# Fitting a minibinder to an IS200/IS605 transposase

A histidine sits on a strand of our target, a bacterial IS200/IS605 family transposase, in a site built from strands, helices and loops. Facing it is a helical minibinder of 72 residues.

Target sequence: MVAQSLTKLLIHVIFSTKKRISWLDDEISLELYSYISKILENHNCDTLRIGGTENHIHILCVMAKNLSIGKIVEEIKTSSSKWIKTKNSKYKKFYWQYGYGAFSISSSHTDIVCDYISNQKQHHKIITFDDEFRRLLQKYDINFDEKHLSD

Starting binder: MTEKERKVAETIQKIKENKDDPIILFYYFSRLANLGVKPGEILEIASALGINIERVVARWREAFFGDEDEEQ

The two are predicted to dock like this:
């Protein structure tokens, strides 16, 4: 018997605070992740990992069969924005940025994506891989094909 | 061979196995950085394997952040 079929849809979802303002401090981040996990559970999504930085949320989850990504992300944003504002007056102007990124993940890559999500705070402390690498490439004038780099 | 060196070697092997999937490669290159491999060394590893790492980073960012950057 196959122990567990992973024919379910695994999605890595990312969204950010409005204008990437660093709202998600250490006081609220872990509680926010728990709050989001409960929303996902209530919509029959299996949460594999949640993490983030001071201005981003990363989620790896199994999507419920009849639920759109857009709908669950909107529910998370709407509910958590209201919830965050109840925690302290300093969050009164909190908003999420409109939009999100999402990519499906093969079950064989679950562990590496979970590892990436779990290390988001460490990435921030030592400079994120993509930000540092982009700066390195620009510093050494390495040719790369970004859309309309010459324009 | 230290445990860190073993994990680096395993990660490089996974990069070799996934050369045709730039989205997944991003995560493995990120793991090298988390293991303490410096950006210049990561560039050398990518070059030695024939991988265009700036395209790996660009494809990952396009997949997750393309819409957010269109006004900038």
């Amino acid at each position: 018997m196959v122990a567990q079929s992973l024919t379910k849809l695994l999605i890595h979802v990312i969204f950010s605070t409005k204008k990437r303002i660093s709202w998600l401090d250490d006081e609220i981040s872990l509680e926010l992740y728990s709050y989001i996990s409960k929303i996902l559970e209530n919509h029959n999504c299996d949460t594999l990992r949640i993490g983030g930085t001071e201005n981003h949320i990363h989620i790896l989850c199994v999507m419920a069969k009849n639920l759109s990504i857009g709908k669950i992300v909107e529910e998370i944003k709407t509910s958590s924005s209201k919830w965050i504002k109840t925690k302290n007056s300093k969050y009164k102007k909190f908003y999420w940025q409109y939009g999100y990124g999402a990519f499906s993940i093969s079950s064989s890559h679950t562990d590496i994506v979970c590892d990436y999500i779990s290390n988001q705070k460490q990435h921030h402390k030592i400079i994120t891989f993509d930000d540092e690498f982009r700066r390195l490439l620009q510093k050494y004038d390495i040719n790369f094909d970004e859309k309309h780099l010459s324009d | 061979m230290t445990e860190k060196e073993r994990k680096v070697a395993e990660t490089i092997q996974k990069i070799k196995e996934n050369k045709d999937d730039p989205i997944i490669l991003f995560y493995y290159f990120s793991r090298l950085a988390n293991l303490g491999v410096k950006p210049g060394e990561i560039l050398e590893i990518a070059s030695a394997l024939g991988i265009n790492i700036e395209r790996v980073v660009a494809r990952w960012r396009e997949a997750f952040f393309g819409d957010e950057d269109e006004e900038q």

All structures here, and all verdicts on whether binding rises, falls or holds, are computed rather than measured. Each step mutates the binder and compares the result with the best design so far, initially the starting one.

## Step 1: Y27→H and G40→M

Problem: Is this variant worth synthesizing for tighter binding?

Solution: No, it is predicted to bind far worse, and we keep the starting design. Y27, on binder helix 2, hydrogen-bonds to that histidine, target H12, and nestles against target I112, V113 and Y116. G40, on helix 3, has no steady partner. The variant cannot be placed with confidence. Histidine may be too short to replace tyrosine, though the added methionine could also matter.

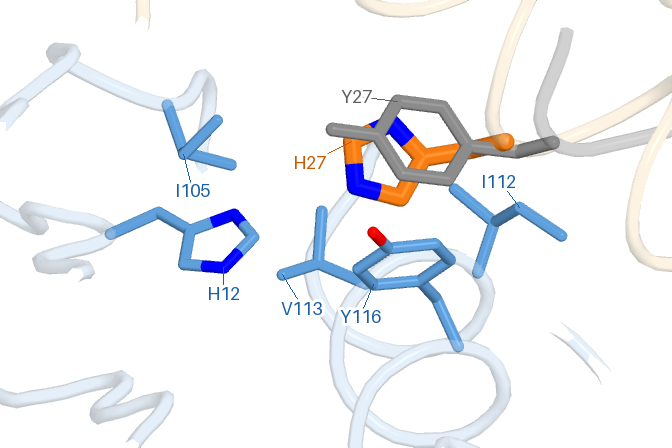
Y27→H near target H12, I112, V113 and Y116, with the old side chain gray, the new one orange and the target's residues blue. Throughout, dashed lines are the polar contacts of just the one model drawn; the description keeps to bonds found in a majority of the models.

## Step 2: I53→L and F64→A

Problem: How do these mutations alter the interaction?

Solution: The modelled interaction is enhanced, and both are carried forward. On helix 4, F64 spreads over target H12, I14 and G101 through F103. Alanine keeps only F103 but gains a backbone hydrogen bond to G101, while binder W60 now reaches F103 too. Perhaps the large ring crowds the strands. On the same helix, L53 retains target F133 and lets go of F129, so the credit cannot be divided.

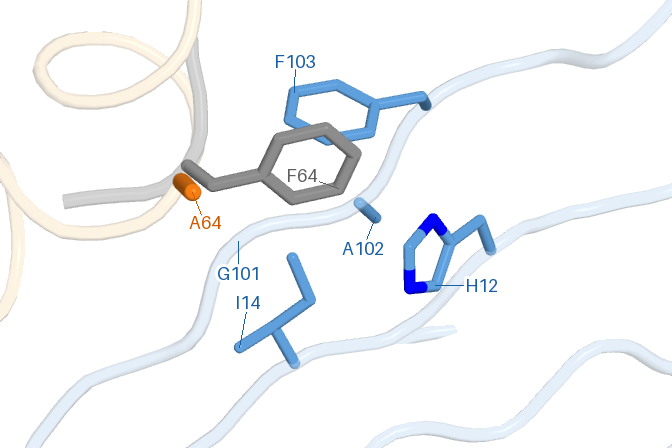
F64→A beside target H12, I14, G101, A102 and F103.

## Step 3: A33→R and L43→Q

Problem: Would this pair count as affinity-maturing?

Solution: Yes, predicted affinity improves, and we keep both. R33, on helix 2, preserves alanine's contact with target F129 and adds a salt bridge to target E132, plausibly because its long stem can pass the ring and deliver a charge beyond. On helix 3, L43 rests on target F133 and L136, whereas glutamine only grazes that region. Binder P39 and I42 now meet F133.

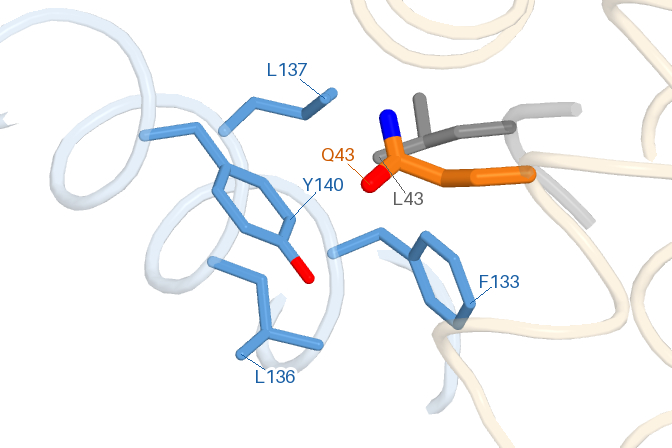
L43→Q near target F133, L136, L137 and Y140.

## Step 4: Y27→F and W60→F

Problem: Should we make this variant if we want a tighter binder?

Solution: No, its predicted binding is much weaker, so we set it aside. F27 keeps tyrosine's neighbors but lacks the hydroxyl that bonds to target H12. W60, on helix 4, spans target I14, F103, Y116 and D130, and the smaller phenylalanine reaches only I14 and F103. Either loss could be responsible.

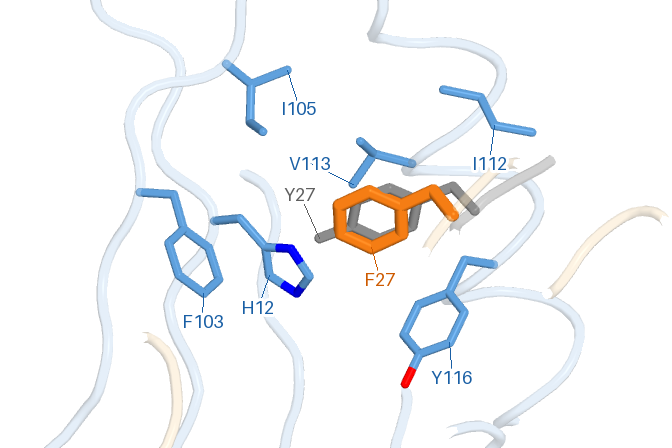
Y27→F among target H12, I112, V113 and Y116.

## Step 5: E54→M and V57→I

Problem: What happens to the interaction with these mutations?

Solution: It is predicted to stay about the same, and neither is kept. Both lie on helix 4. M54 touches target L137 as glutamate does, without putting a negative charge near target D141. I57 keeps valine's contact with target D130 and adds F133. These apparent gains bring no clear benefit, and the contacts do not say why.

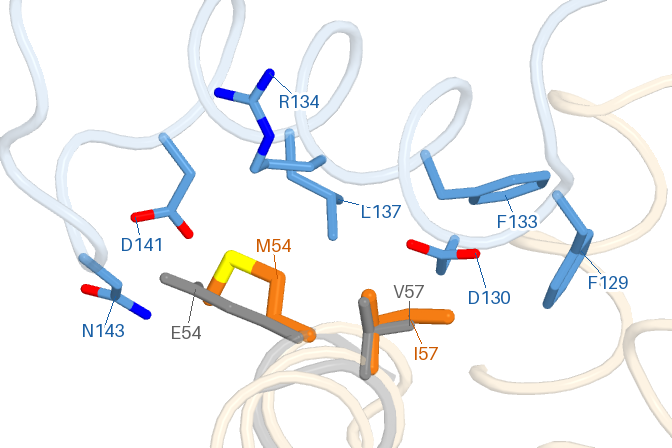
V57→I and E54→M near target D130, F133, L137 and D141.

## Step 6: Y27→V and F65→M

Problem: Does this pair mature affinity?

Solution: No, computed affinity erodes sharply, and we drop the pair. No reliable bound arrangement emerges. Valine has neither the ring nor the hydroxyl that Y27 presents to target H12, and methionine replaces the helix 4 ring that leans on target H56. We may suspect position 27 again, but cannot separate the two.

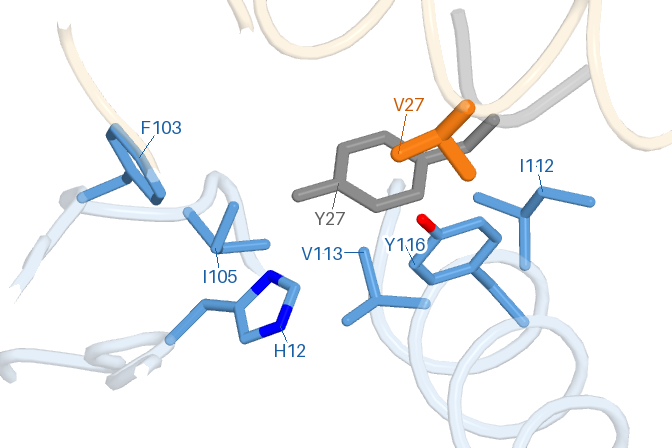
Y27→V near target H12, I112, V113 and Y116.

## Step 7: R31→G and A63→E

Problem: Is this one worth making for stronger binding?

Solution: Likely yes: it is predicted to bind better and becomes the best design so far. R31, on helix 2, contacts target I112 and forms a salt bridge with D115, while glycine hardly reaches either. Yet binder N34 now hydrogen-bonds to D115, and Y27 gains target I105. On helix 4, E63 touches target F103 just as alanine does. Removing arginine may let its neighbors settle, although glutamate could contribute too.

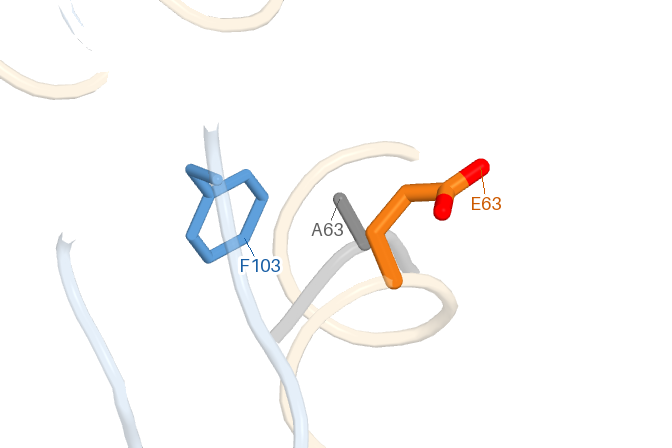
A63→E beside target F103.

## Step 8: I23→R and A64→G

Problem: How does the interaction respond to this pair?

Solution: It is greatly diminished in the prediction, so neither mutation stays. R23, on helix 2, keeps isoleucine's contact with target F103 and adds a hydrogen bond to the backbone of target S104. G64, however, nearly loses F103. The binder shifts, and its F65 and E68 leave target H56. Glycine may loosen helix 4, or arginine may sit poorly on this hydrophobic patch.

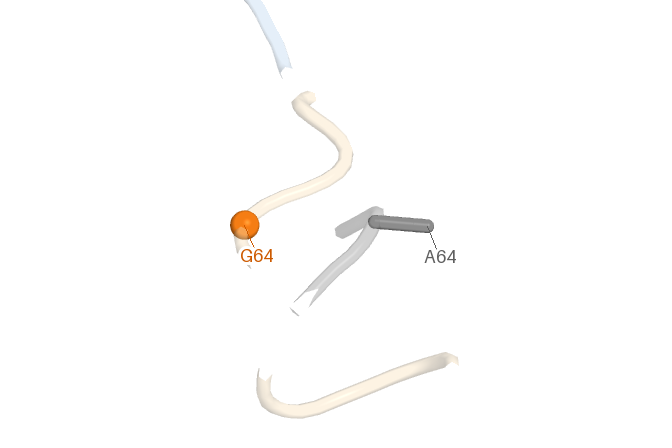
A64→G, with the old binder laid onto the new pose and no target residue near enough to draw.

## Step 9: Y27→F and E63→R

Problem: Is this an affinity-maturing change?

Solution: No, predicted affinity falls steeply, and we discard it. F27 loses the hydrogen bond to target H12 and the contact with I105. R63 still touches target F103 despite the reversed charge, while binder R61 comes close to the like-charged target R20. The missing hydroxyl, shared with step 4, is a likely cause, though charge may add to it.

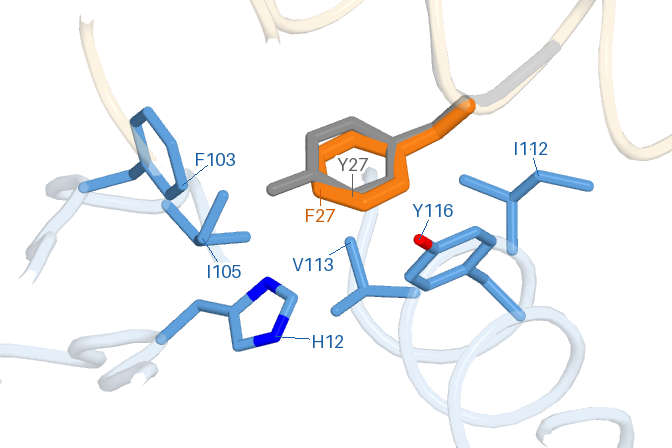
Y27→F among target H12, I105, I112, V113 and Y116.

## Step 10: L53→V and R61→K

Problem: Would synthesizing this variant be worthwhile?

Solution: No, it is expected to bind worse, and we pass over it. The shorter V53 no longer reaches target F133. R61, on helix 4, forms a salt bridge with target D130 and lies against R134, but lysine merely brushes target I127, and the binder shifts. Keeping a positive charge does not guarantee keeping a salt bridge.

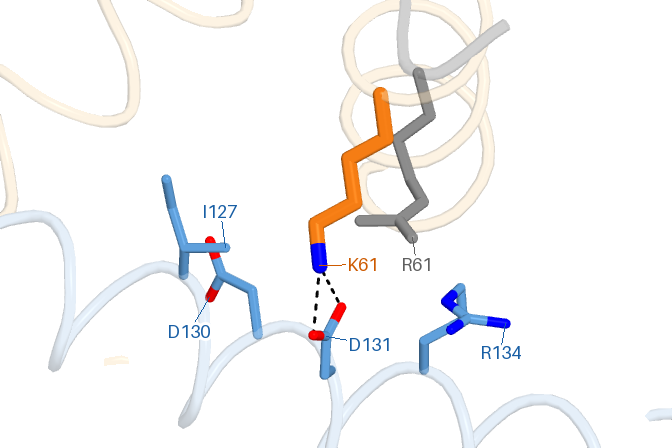
R61→K near target I127, D130, D131 and R134.

## Step 11: S30→A and S47→D

Problem: What do these mutations do to the interaction?

Solution: They leave the modelled interaction essentially unaltered and are not adopted. A30, on helix 2, fits against target Y116 and F129 as serine does, suggesting that the hydroxyl is dispensable. S47, on helix 3, only skims target F144, so there seems little to lose when aspartate finds no partner.

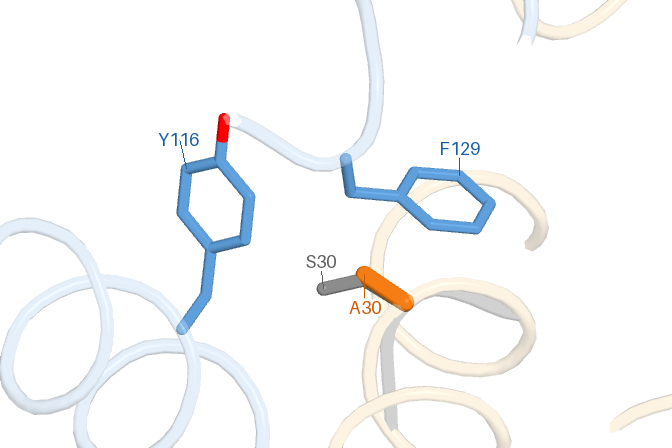
S30→A beside target Y116 and F129.

## Step 12: E44→I and D69→W

Problem: Would we call this pair affinity-maturing?

Solution: No, computed affinity drops a long way, and we leave it behind. On helix 3, I44 trades target H148 and L149 for F144. On helix 4, W69 gives up aspartate's salt bridge with target R20 and meets S16, Q97 and G99 instead. The binder moves, and its E68 loses R20 and H56. The new contacts may come at the price of the original fit.

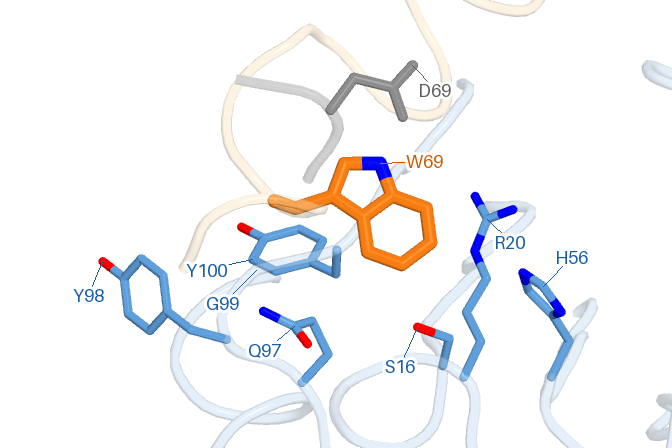
D69→W near target S16, R20, Q97 and G99, with the old binder laid onto the new pose.

## Step 13: S30→I and A64→F

Problem: Does this variant merit synthesis as a tighter binder?

Solution: No, it is predicted to bind much worse and is not kept. I30 touches the same target rings as serine, Y116 and F129, with more bulk. F64 regains its original contacts on the target's strands, but the binder shifts: W60 loses target F103 and Y27 loses I105. This agrees with the crowding proposed in step 2, though isoleucine may crowd as well.

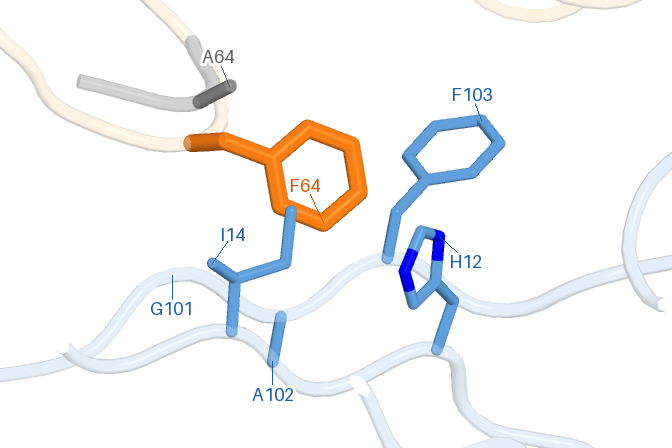
A64→F beside target H12, I14, G101, A102 and F103.

## Step 14: Y27→F and W60→Y

Problem: How is the interaction affected here?

Solution: The predicted interaction is severely diminished, so we drop both. F27 again cannot hydrogen-bond to target H12. Y60 does, and bonds to target Y116 too, but it loses tryptophan's contacts with I14 and D130 as the binder shifts. A hydroxyl supplied from another helix apparently cannot make up for these losses.

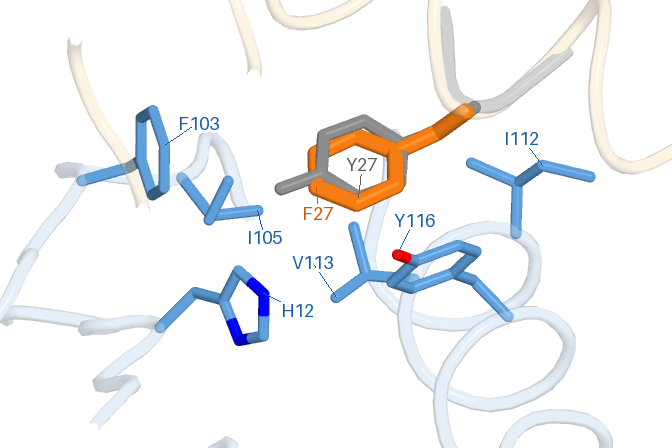
Y27→F near target H12, F103, I105 and Y116.

## Step 15: A48→S and E68→Y

Problem: Do these mutations mature affinity?

Solution: No, predicted affinity stays about flat, and the best design so far stands. Position 48, on helix 3, has no steady partner either way. E68, on helix 4, hydrogen-bonds to target S16 and H56 and forms a salt bridge with R20, all of which tyrosine forfeits. Those bonds may be worth little, perhaps because water competes for them.

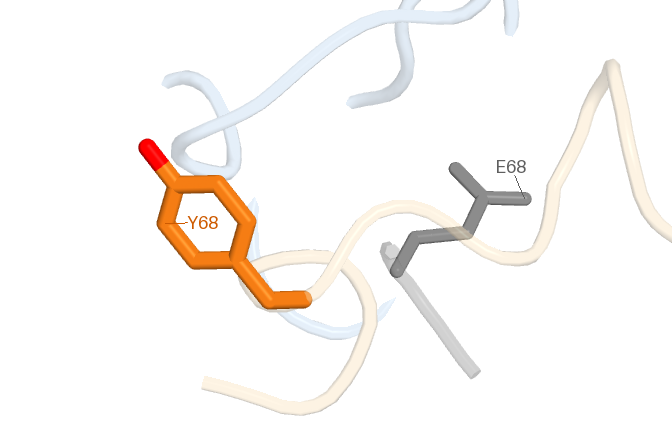
E68→Y, with the old binder laid onto the new pose and no target residue within drawing range.

## Step 16: W60→F and E68→D

Problem: With tighter binding as the goal, is this worth making?

Solution: No, the expected binding is far weaker, and neither mutation is retained. F60 touches target F103 and Y116 but loses I14 and D130, D68 has no steady partner, and the binder shifts. Since step 15 gives up the same E68 bonds at little cost, the loss of tryptophan is the likelier cause.

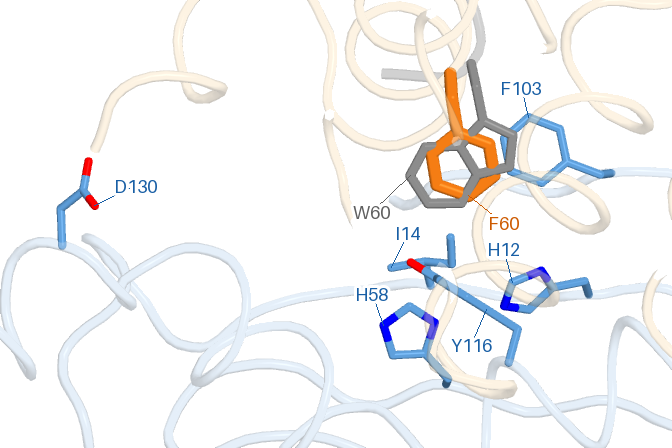
W60→F among target I14, F103, Y116 and D130.

## Step 17: I23→A and W60→Y

Problem: How does this pair change the interaction?

Solution: The computed interaction weakens greatly, so we set the pair aside. A23 falls short of target F103, which isoleucine touches. Y60 retains target F103, Y116 and D130 and hydrogen-bonds to Y116, but loses I14, and the binder shifts. Both mutations take hydrophobic bulk away from the strands, which may explain the result.

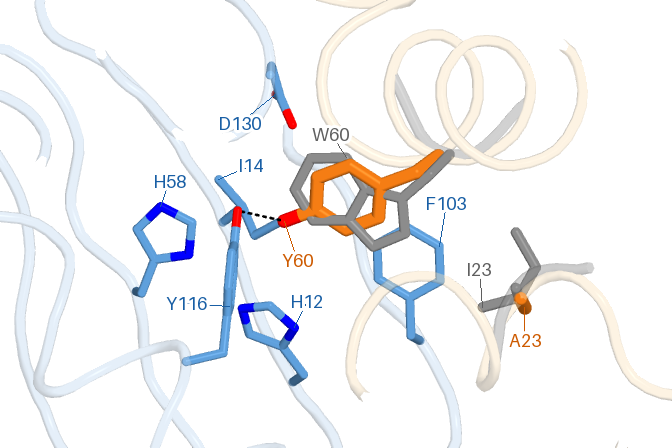
W60→Y and I23→A near target I14, F103, Y116 and D130.

## Step 18: W60→Y and E71→S

Problem: Would this be considered affinity maturation?

Solution: No, predicted affinity erodes, and we keep neither. Y60 again bonds to target Y116 while losing I14, and here D130 too. At the end of helix 4, S71 gives up glutamate's hydrogen bond to target Q97, and the binder shifts. The decline is milder than in step 17, hinting that I23 matters, although the accompanying mutations differ.

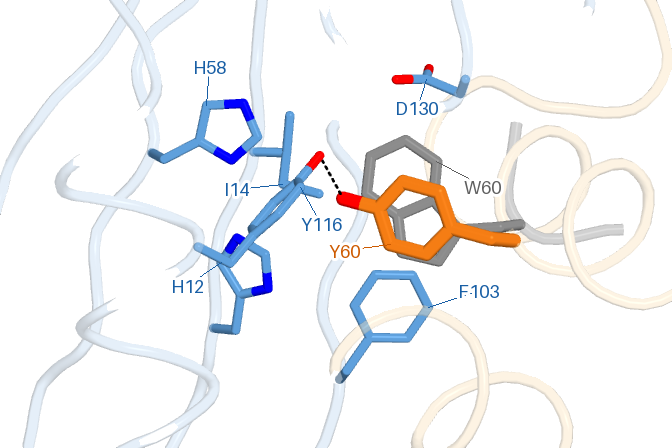
W60→Y among target I14, F103, Y116 and D130.

## What this target wants from a binder

The best design overall comes from step 7 and carries R31→G, A33→R, L43→Q, I53→L, A63→E and F64→A. It is predicted to bind far better than the start, with a confidently modelled interface.

Final binder: MTEKERKVAETIQKIKENKDDPIILFYYFSGLRNLGVKPGEIQEIASALGINLERVVARWREEAFGDEDEEQ

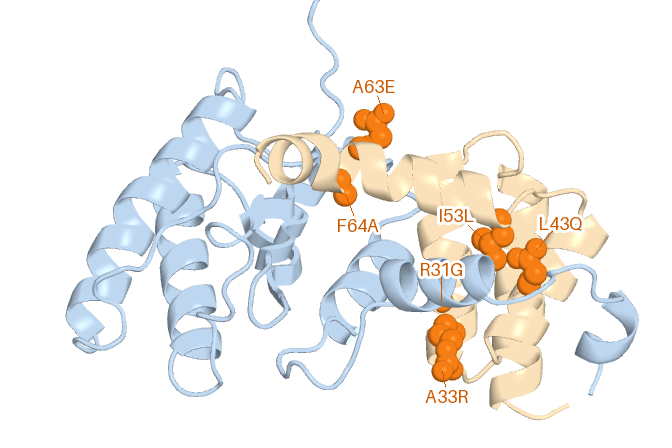
The final complex, with the target pale blue, the binder pale orange and the side chains that differ from the start as orange spheres.

Because mutations always come in pairs, every preference is an inference. Above all, the predictions favor two aromatic anchors on the binder. Y27 offers a hydroxyl to target H12 and a ring to I112, V113 and Y116. W60 spans target I14, F103, Y116 and D130, and neither phenylalanine nor tyrosine at that position reaches I14 and D130 together. Every variant replacing either anchor fares worse.

Around these, the predictions favor isoleucine at 23 and alanine at 64 against target F103, serine or alanine at 30, and leucine at 53 against target F133. Arginines at 33 and 61 pair with target E132 and D130. Binder positions 47, 48, 54, 57 and 68 tolerate the mutations tried.

The predictions argue against shrinking the anchors, against glycine or phenylalanine at 64, and against added bulk at 30 or 69, where new contacts may cost the binder its fit.